# Fitting a minibinder to the growth inhibitor PemK

The surface covered by this binder lay on PemK, a growth inhibitor from Rhodospirillales. It combined an exposed β-strand, whose backbone offered hydrogen bonds, with a patch of aromatic and aliphatic side chains. All structures and binding outcomes described here were computed rather than measured.

Target sequence: MATFKPFDIVAAPFPYVERPILKRRPCLIVGEPKNTGLVWVIMITSAKNKAWQDDVHIQDLDQAGLKAASIIRTAKIATVETSALKPVGHLDEKTKALVVKKLVKHWKLPLDSK

Starting binder, 72 residues: QPPFGLEAKKSKNGLILIVINPNGEKEIIAPTKKAAKKLEKIRKENGLSDKELIRYLVKKIQKSFEKLAKLV

In silico complex, binder last:
């Protein structure tokens, strides 16, 4: 039985604008709130799309289980139930390091409180 | 000042986190409908307000990312 872990690449329903709800897309697992049956995933999308700041190009597509040049859009995170995930691949070590650098930078900064 | 912020918004389908990226655009972290139902159940079972659930999730996601940094 598959057990999902950080840096797995999965097919998942990504719940954001302009994506067909019936269309699954590749996503990067980056964590879970324990004992919830949920994961946090980052959107993976085509490298042909307009680049956003802090996008990370996937360096090893074969290991990732992907066919086309793809980026990890570190600014787009979703919460998804683990029951909806299907395995696709794994992120290579060089790309992992680049993603982690972006996440640590963004999420270690003080949060605005109101 | 930091280049991004975090806001939270309640919607029909659950809590939406809004991250303001360095160029001023808003990015949304949203749950699926099924994930939103699970999160609402957790909120109610623990007697949390929406704001308390949001702060809980923000702390948990931050901890998760710090653990990732230790793996690489």
């Amino acid at each position: 039985m598959a057990t999902f872990k950080p840096f797995d690449i999965v097919a998942a329903p990504f719940p954001y604008v302009e994506r067909p709800i019936l269309k699954r897309r590749p996503c990067l697992i980056v964590g879970e709130p324990k004992n919830t049956g949920l994961v946090w995933v980052i959107m993976i999308t085509s490298a042909k799309n307009k680049a956003w700041q802090d996008d990370v190009h996937i360096q090893d597509l074969d290991q990732a289980g992907l066919k086309a040049a793809s980026i990890i859009r570190t600014a787009k995170i979703a919460t998804v139930e683990t029951s909806a995930l299907k395995p696709v691949g794994h992120l290579d070590e060089k790309t992992k390091a680049l993603v982690v650098k972006k996440l640590v930078k963004h999420w270690k900064l003080p949060l605005d409180s109101k | 000042q930091p280049p991004f912020g975090l806001e939270a918004k309640k919607s029909k389908n659950g809590l939406i986190l809004i991250v303001i990226n360095p160029n001023g655009e808003k990015e949304i972290i949203a749950p699926t409908k099924k994930a939103a139902k699970k999160l609402e159940k957790i909120r109610k079972e623990n007697g949390l307000s929406d704001k308390e659930l949001i702060r809980y999730l923000v702390k948990k996601i931050q901890k998760s990312f710090e653990k990732l940094a230790k793996l690489v």

At the outset, the binder's third strand and the following loop made backbone hydrogen bonds with target Thr79. Its first helix rested near target Leu38, and its second crossed target Phe7, Val30, Trp40 and Trp107. A script chose two binder edits for each mutant and applied them to the best design so far. Edits were carried forward only where stated.

## 1. Positions 45 and 62

The first mutant had lysine in place of Glu45, a first-helix residue without lasting target contact, and tyrosine in place of Gln62, which touched target Trp107 from the second helix and hydrogen-bonded to its backbone. The model indicated essentially unaltered binding. Lys45 found no partner, while Tyr62 lay against target Leu109, perhaps trading a polar contact for a nonpolar one of similar worth.

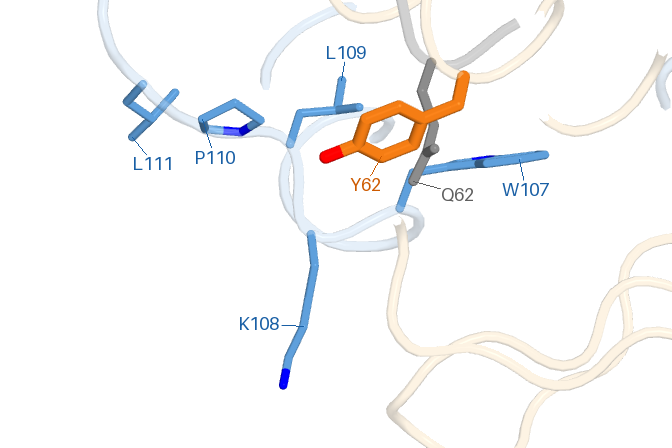
Tyrosine (orange) in place of Gln62 (gray), with target residues including Trp107 and Leu109 (blue). Each close-up shows one of several predicted models, with close polar atoms joined by dashes; only those that persist from model to model count as bonds in the text.

## 2. Positions 28 and 39

Methionine went in place of Ile28, which grazed target Ile77 from the third strand, and alanine in place of Leu39, which met target Leu38 from the first helix. Predicted binding trailed far behind that of the starting design. The mutant could not be placed reliably, so no new contacts were available to explain the loss.

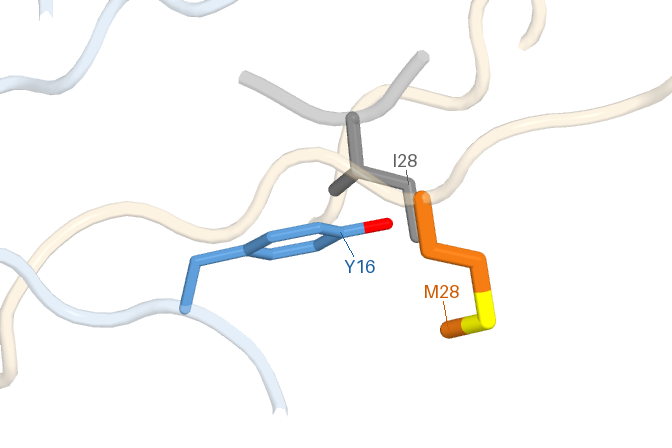
Methionine in place of Ile28, overlaid on the earlier pose, with target Tyr16.

## 3. Positions 28 and 62

This mutant carried tryptophan in place of Ile28, at the fringe of target Ile77, and isoleucine in place of Gln62, the partner of target Trp107. In the calculation, the pair neither helped nor hurt binding appreciably. Trp28 reached target Val17, possibly offsetting the hydrogen bond that isoleucine could not make.

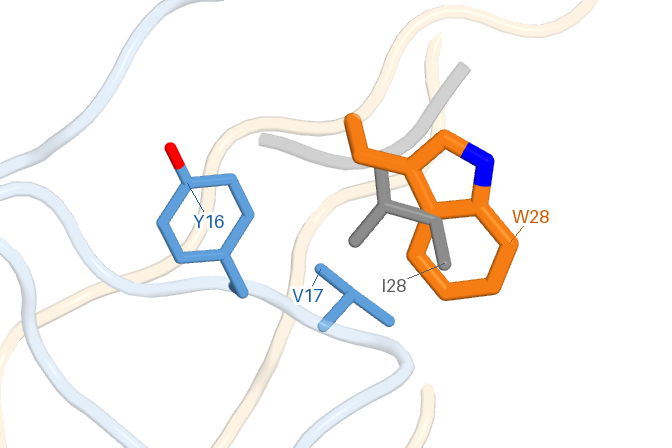
Tryptophan in place of Ile28, with target Tyr16 and Val17.

## 4. Positions 27 and 68

Aspartate stood in place of Glu27, a third-strand residue against target Ala75, and phenylalanine in place of Leu68, which covered target Pro6, Phe7 and Val30 from the second helix. Afterward, the binder was expected to bind far more loosely. Asp27 formed a salt bridge with target Lys76 and Phe68 added target Val100, but binder Ala30 lost its backbone bond to target Thr79. The strand pairing may have mattered more than either gain.

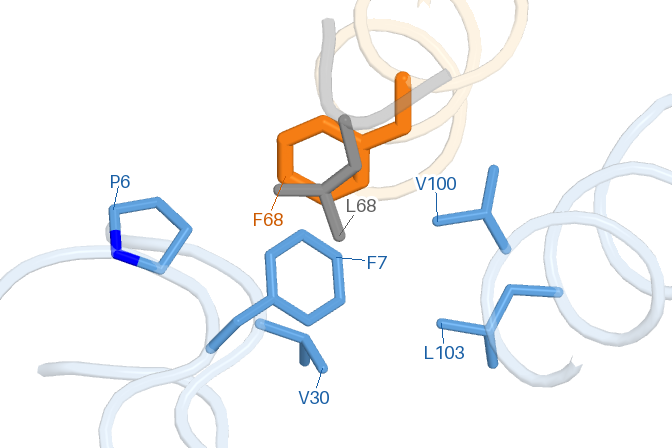
Phenylalanine in place of Leu68, with target Pro6, Phe7, Val30 and Val100.

## 5. Positions 68 and 72

The edits were methionine in place of Leu68, on target Pro6, Phe7 and Val30, and tryptophan in place of the terminal Val72, on target Phe7, Lys96 and Val100. When they were introduced, modelled binding declined steeply. Both positions kept their partners, so the contacts left the decline unexplained.

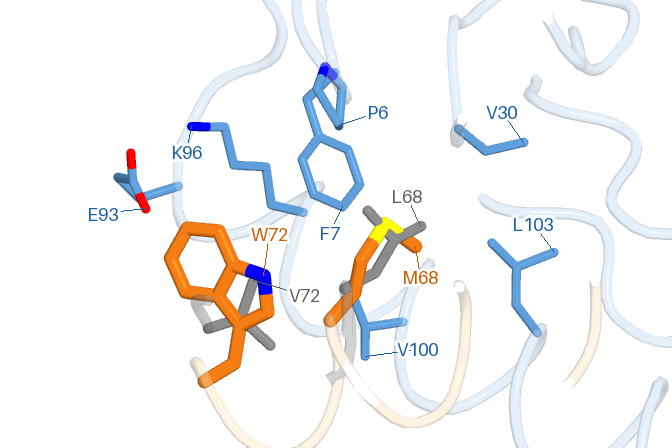
Methionine in place of Leu68 and tryptophan in place of Val72, with target Phe7, Val30 and Val100.

## 6. Positions 27 and 35

Tryptophan went in place of Glu27, beside target Ala75, and glutamine in place of Ala35, a first-helix residue against target Thr79 and Val80. The model reported severely impaired binding. Trp27 reached target Ile77, Ala78 and Trp107, and Gln35 hydrogen-bonded to the backbone of target Thr79. However, the binder shifted and lost both of its own backbone bonds to that residue, suggesting that the added bulk displaced the strand.

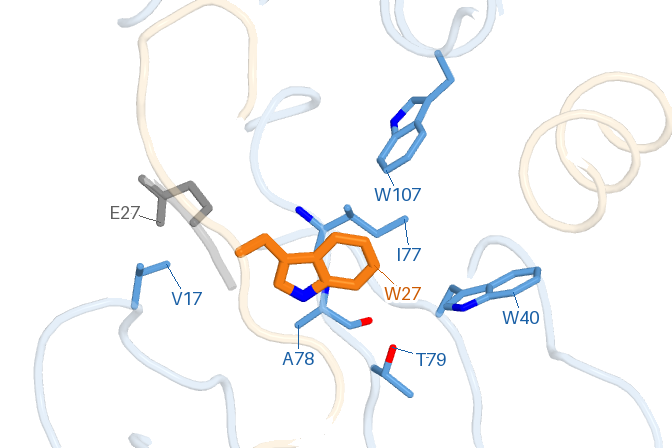
Tryptophan in place of Glu27, with target Ile77, Ala78 and Trp107 and the old binder overlaid on the new pose.

## 7. Positions 35 and 58

This mutant had valine in place of Ala35, against target Thr79 and Val80, and phenylalanine in place of Val58, a second-helix residue with no regular partner. Its computed binding fell short of the starting design's. Val35 added target Leu38, and Phe58 met target Trp107 and Leu109. The binder moved, perhaps to accommodate them, and its Ile29 left target Ile77 and Trp107.

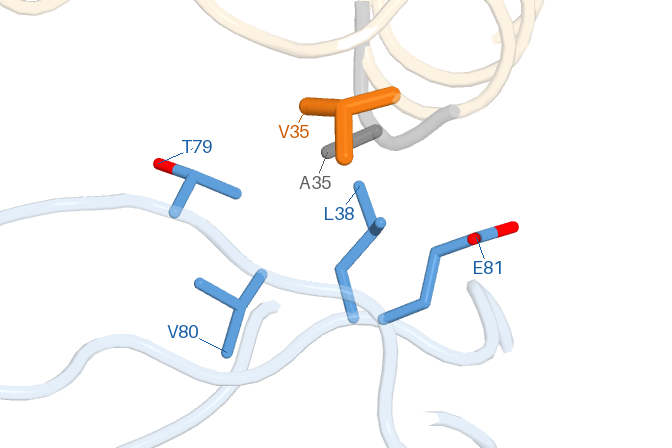
Valine in place of Ala35, with target Leu38, Thr79 and Val80.

## 8. Positions 27 and 62

Glutamine went in place of Glu27, beside target Ala75, and tyrosine in place of Gln62, on target Trp107. The pair greatly helped predicted binding, and both edits were kept in the new best design so far.

Gln27 hydrogen-bonded to target Trp107 and the backbone of target Thr74, nestling among target Ala75, Ile77 and His106. Tyr62 covered target Trp107, Leu109 and Pro110, and the backbone of binder Val19 bonded to target His106. An amide can donate hydrogen bonds where a carboxylate cannot, which plausibly suited this site. Tyrosine had brought no gain in mutant 1, although with a different companion edit, so glutamine may have acted either alone or in cooperation with it.

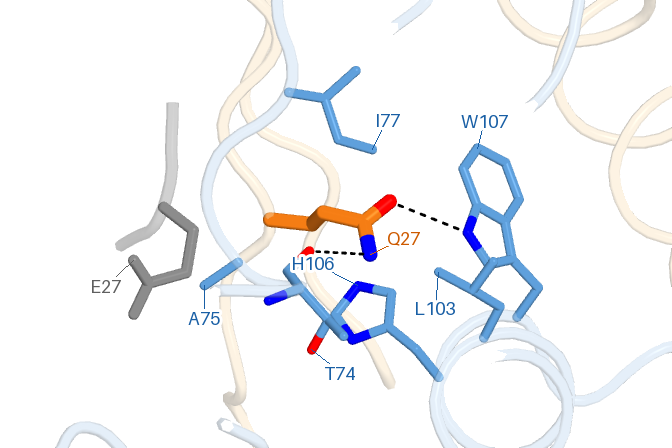
Glutamine in place of Glu27, with target Thr74, His106 and Trp107 and the old binder overlaid on the new pose.

## 9. Positions 19 and 62

Serine stood in place of Val19, a second-strand residue touching target His106 and Trp107, and glutamine in place of Tyr62, which spanned target Trp107, Leu109 and Pro110. The resulting binder was expected to hold more loosely. Ser19 and Gln62 each hydrogen-bonded to the target backbone, but these smaller, polar side chains probably buried less nonpolar surface.

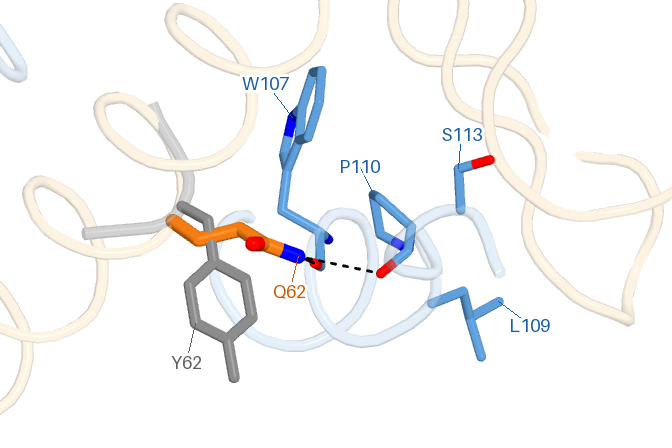
Glutamine in place of Tyr62, with target Trp107, Leu109 and Pro110.

## 10. Positions 26 and 27

The third strand received phenylalanine in place of Lys26, which brushed target Ala75 and His106, and arginine in place of Gln27, which bridged target Thr74 and Trp107. With these edits, computed binding dropped sharply. Both new residues merely skimmed target Ala75. Arginine can also donate hydrogen bonds, but its length or charge may have excluded it from glutamine's niche.

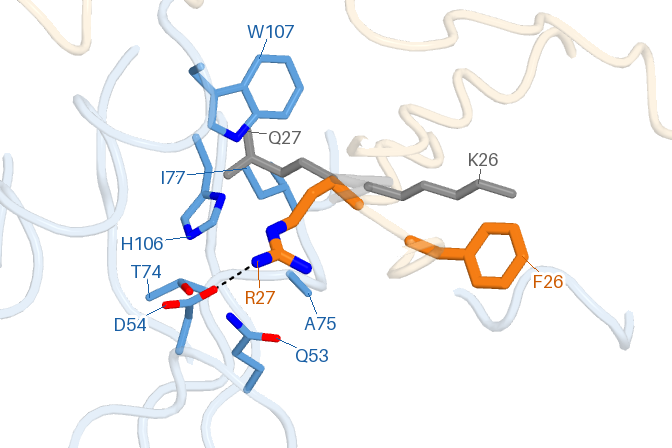
Phenylalanine in place of Lys26 and arginine in place of Gln27, with target Thr74, Ala75 and Trp107.

## 11. Positions 25 and 27

Lysine went in place of Glu25, a third-strand residue hydrogen-bonded to target Gln53 near the like charge of target Asp54, and glutamate in place of Gln27, between target Thr74 and Trp107. The prediction was greatly impaired binding. Lys25 gained a salt bridge with target Asp54, and Glu27 bonded to target His106. Neither apparently made up for the lost bonds, including glutamine's link to the target backbone.

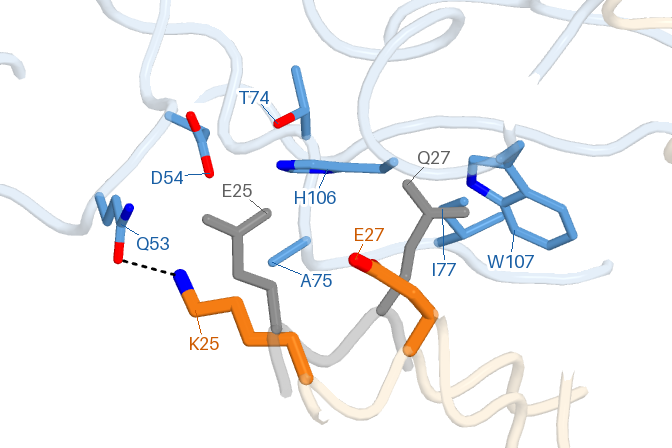
Lysine in place of Glu25 and glutamate in place of Gln27, with target Asp54, Thr74 and His106.

## 12. Positions 21 and 60

This mutant carried tryptophan in place of Asn21, which hydrogen-bonded to target His106 from the second strand, and arginine in place of Lys60, a second-helix residue on target Trp40. Its modelled binding trailed that of the best design so far. Arg60 kept the same partner, while Trp21 lay against target His106 and Trp107. Binder positions 19 and 21 both lost hydrogen bonds to that histidine, a possible cause.

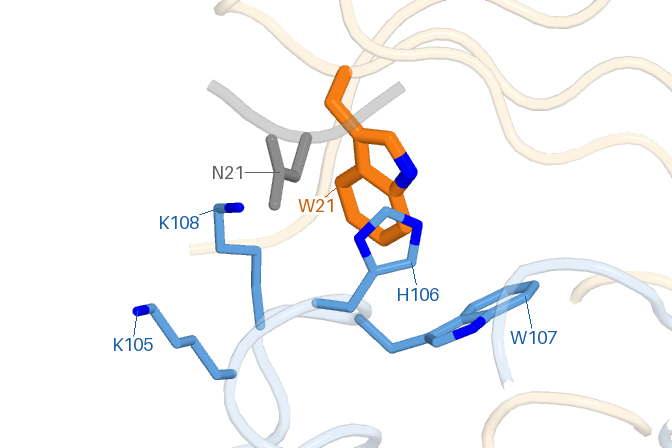
Tryptophan in place of Asn21, with target His106 and Trp107.

## 13. Positions 21 and 26

Aspartate stood in place of Asn21, bonded to target His106, and tyrosine in place of Lys26, lightly touching target Ala75 and His106. The combination badly hurt predicted binding. Asp21 had no stable partner, Tyr26 only grazed target Ala75, and binder Val19 left target His106 and Trp107. The second strand seemed to have lost its hold there.

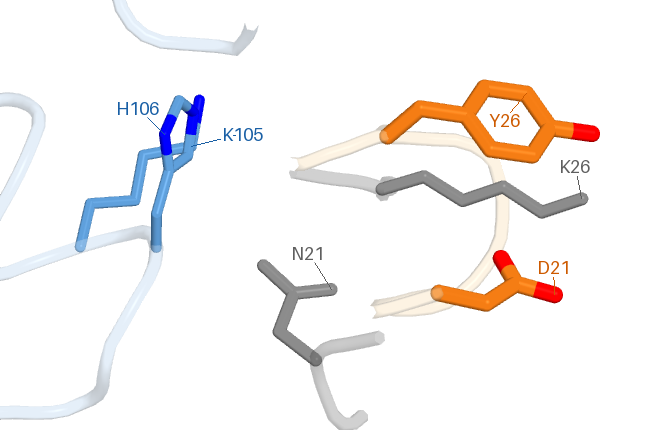
Aspartate in place of Asn21 and tyrosine in place of Lys26, with target Lys105 and His106.

## 14. Positions 2 and 55

Glycine went in place of Pro2, in the N-terminal loop, and isoleucine in place of Arg55, in the second helix. Neither old residue had consistently touched the target. After these edits, the binder was predicted to bind more tightly, and it became the best design so far.

Ile55 made no lasting contact, but Gly2 formed a backbone hydrogen bond with target Lys108. Binder Phe4 formed another with target His106 and leaned on target Lys105, while binder Val19 gave up its bond to the histidine. Glycine has the flexibility and backbone NH that proline lacks, which may have let the terminus settle along the target, although the edits were not tested separately.

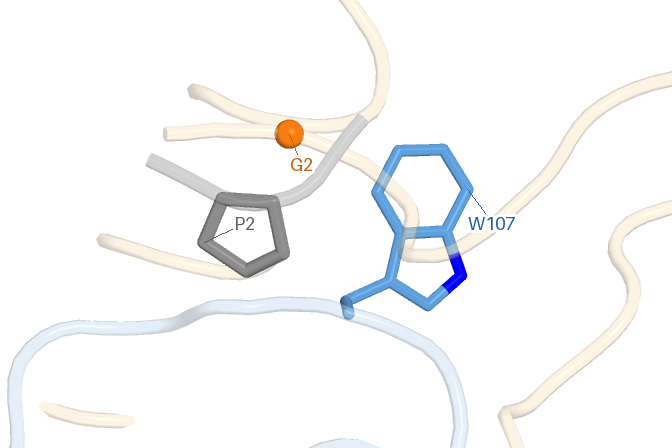
Glycine in place of Pro2, with target Trp107 and the old binder overlaid on the new pose.

## 15. Positions 26 and 62

The edits were arginine in place of Lys26, at the margin of target Ala75 and His106, and phenylalanine in place of Tyr62, which now touched target Trp107 and Leu109 and hydrogen-bonded to the backbone of target Lys108. On their introduction, computed binding declined. Arg26 stayed peripheral, and Phe62 covered target Trp107, Leu109 and Pro110 but had no hydroxyl to offer. Losing that bond, along with binder Gly2's, may have accounted for the decline.

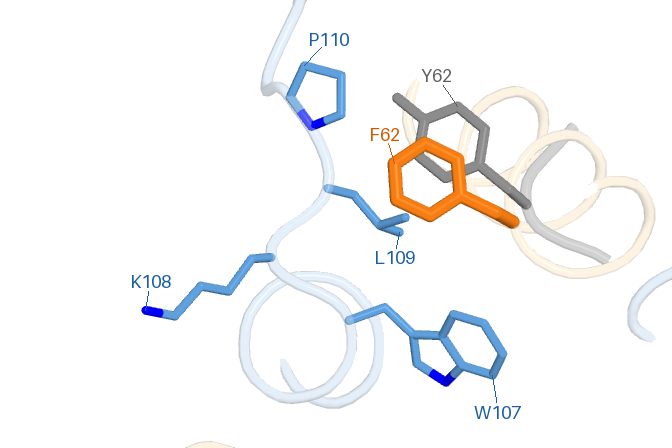
Phenylalanine in place of Tyr62, with target Trp107 through Pro110.

## 16. Positions 25 and 26

Tyrosine went in place of Glu25, by now bonded to target Gln53 and His106 and salt-bridged to target Lys105, and phenylalanine in place of Lys26, which skirted target Ala75 and His106. The model gave much weaker binding. Tyr25 hydrogen-bonded to target Thr74 and Ala75, while Phe26 remained marginal. The salt bridge and several N-terminal contacts disappeared, probably outweighing the gains.

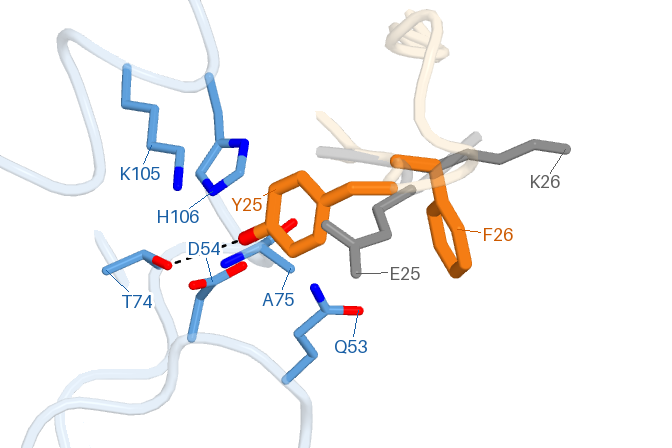
Tyrosine in place of Glu25 and phenylalanine in place of Lys26, with target Gln53, Thr74, Ala75 and Lys105.

## 17. Positions 31 and 35

This mutant had methionine in place of Pro31, which brushed target Pro15 and Thr79 from the third strand, and threonine in place of Ala35, against target Thr79 and Val80. Its predicted binding lagged far behind that of the best design so far. Met31 added no contact, and Thr35 hydrogen-bonded to target Thr79. The binder shifted, as in mutants 6 and 7, again suggesting little room at position 35.

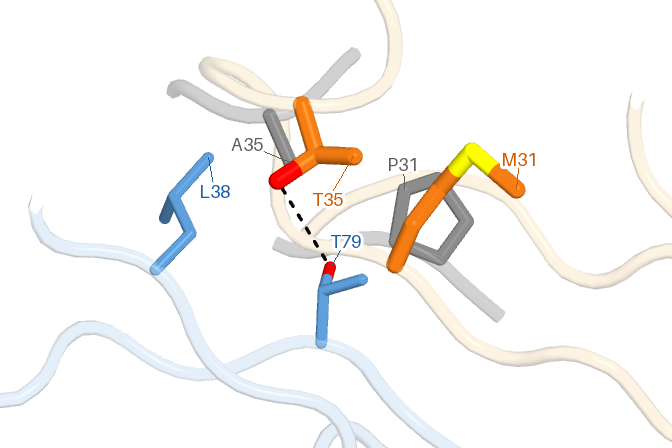
Methionine in place of Pro31 and threonine in place of Ala35, with target Leu38 and Thr79 and the old binder overlaid on the new pose.

## 18. Positions 61 and 65

The second helix received tyrosine in place of Ile61, on target Trp40 and Trp107, and leucine in place of Phe65, among target Val30, Ile77, Leu103, Trp107 and Leu109. Together they severely hurt modelled binding. Tyr61 touched target Trp40 and Ile77, while Leu65 retained only target Leu103 and Trp107, presumably leaving the hydrophobic patch poorly filled.

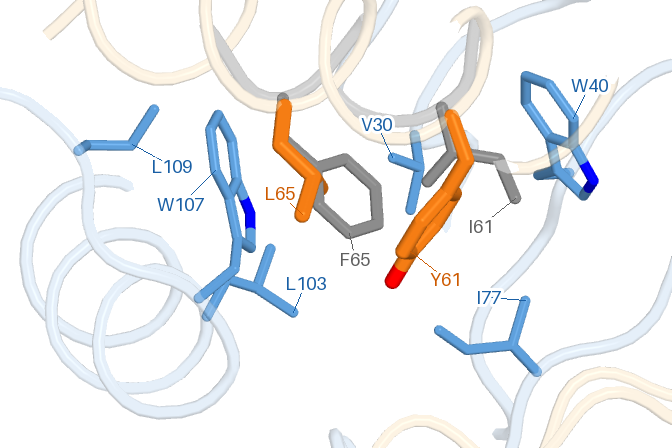
Tyrosine in place of Ile61 and leucine in place of Phe65, with target Val30, Trp40, Leu103 and Trp107.

## What PemK wanted from a binder

The best design overall was mutant 14, with glycine in place of Pro2, glutamine in place of Glu27, isoleucine in place of Arg55 and tyrosine in place of Gln62. Its interface was confidently modelled, and its predicted binding far surpassed that of the start.

Final sequence: QGPFGLEAKKSKNGLILIVINPNGEKQIIAPTKKAAKKLEKIRKENGLSDKELIIYLVKKIYKSFEKLAKLV

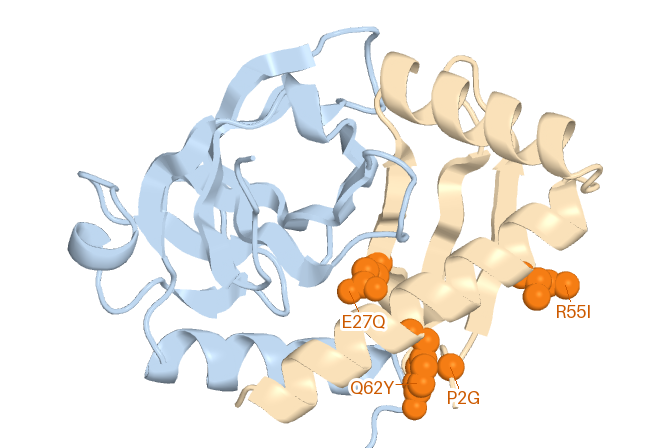
The final complex, with the target pale blue, the binder pale orange and the side chains that differ from the start as orange spheres.

The predictions favored a binder whose Ile28, Ala30 and Thr32 paired backbone to backbone with target Ala75, Ile77 and Thr79, with a small alanine close by at position 35. Alongside, they favored closely fitted nonpolar side chains: binder Leu39 on target Leu38, and binder Ile61, Phe65, Leu68 and Val72 across target Trp40, Trp107, Val30 and Phe7.

Around target Lys105 to Leu109, they favored specific polar groups on the binder: a neutral amide at 27, another at 21, a carboxylate at 25 and an aromatic ring bearing a hydroxyl at 62. A flexible N-terminus supplied further backbone bonds.

They disfavored mutants with more bulk at binder position 35, a charge at 27, or a reshaped hydrophobic face on the second helix. Because edits came in pairs, each positional preference remained an inference. Across the series, a new salt bridge or a larger ring did not improve predicted binding when it came with broken backbone pairing.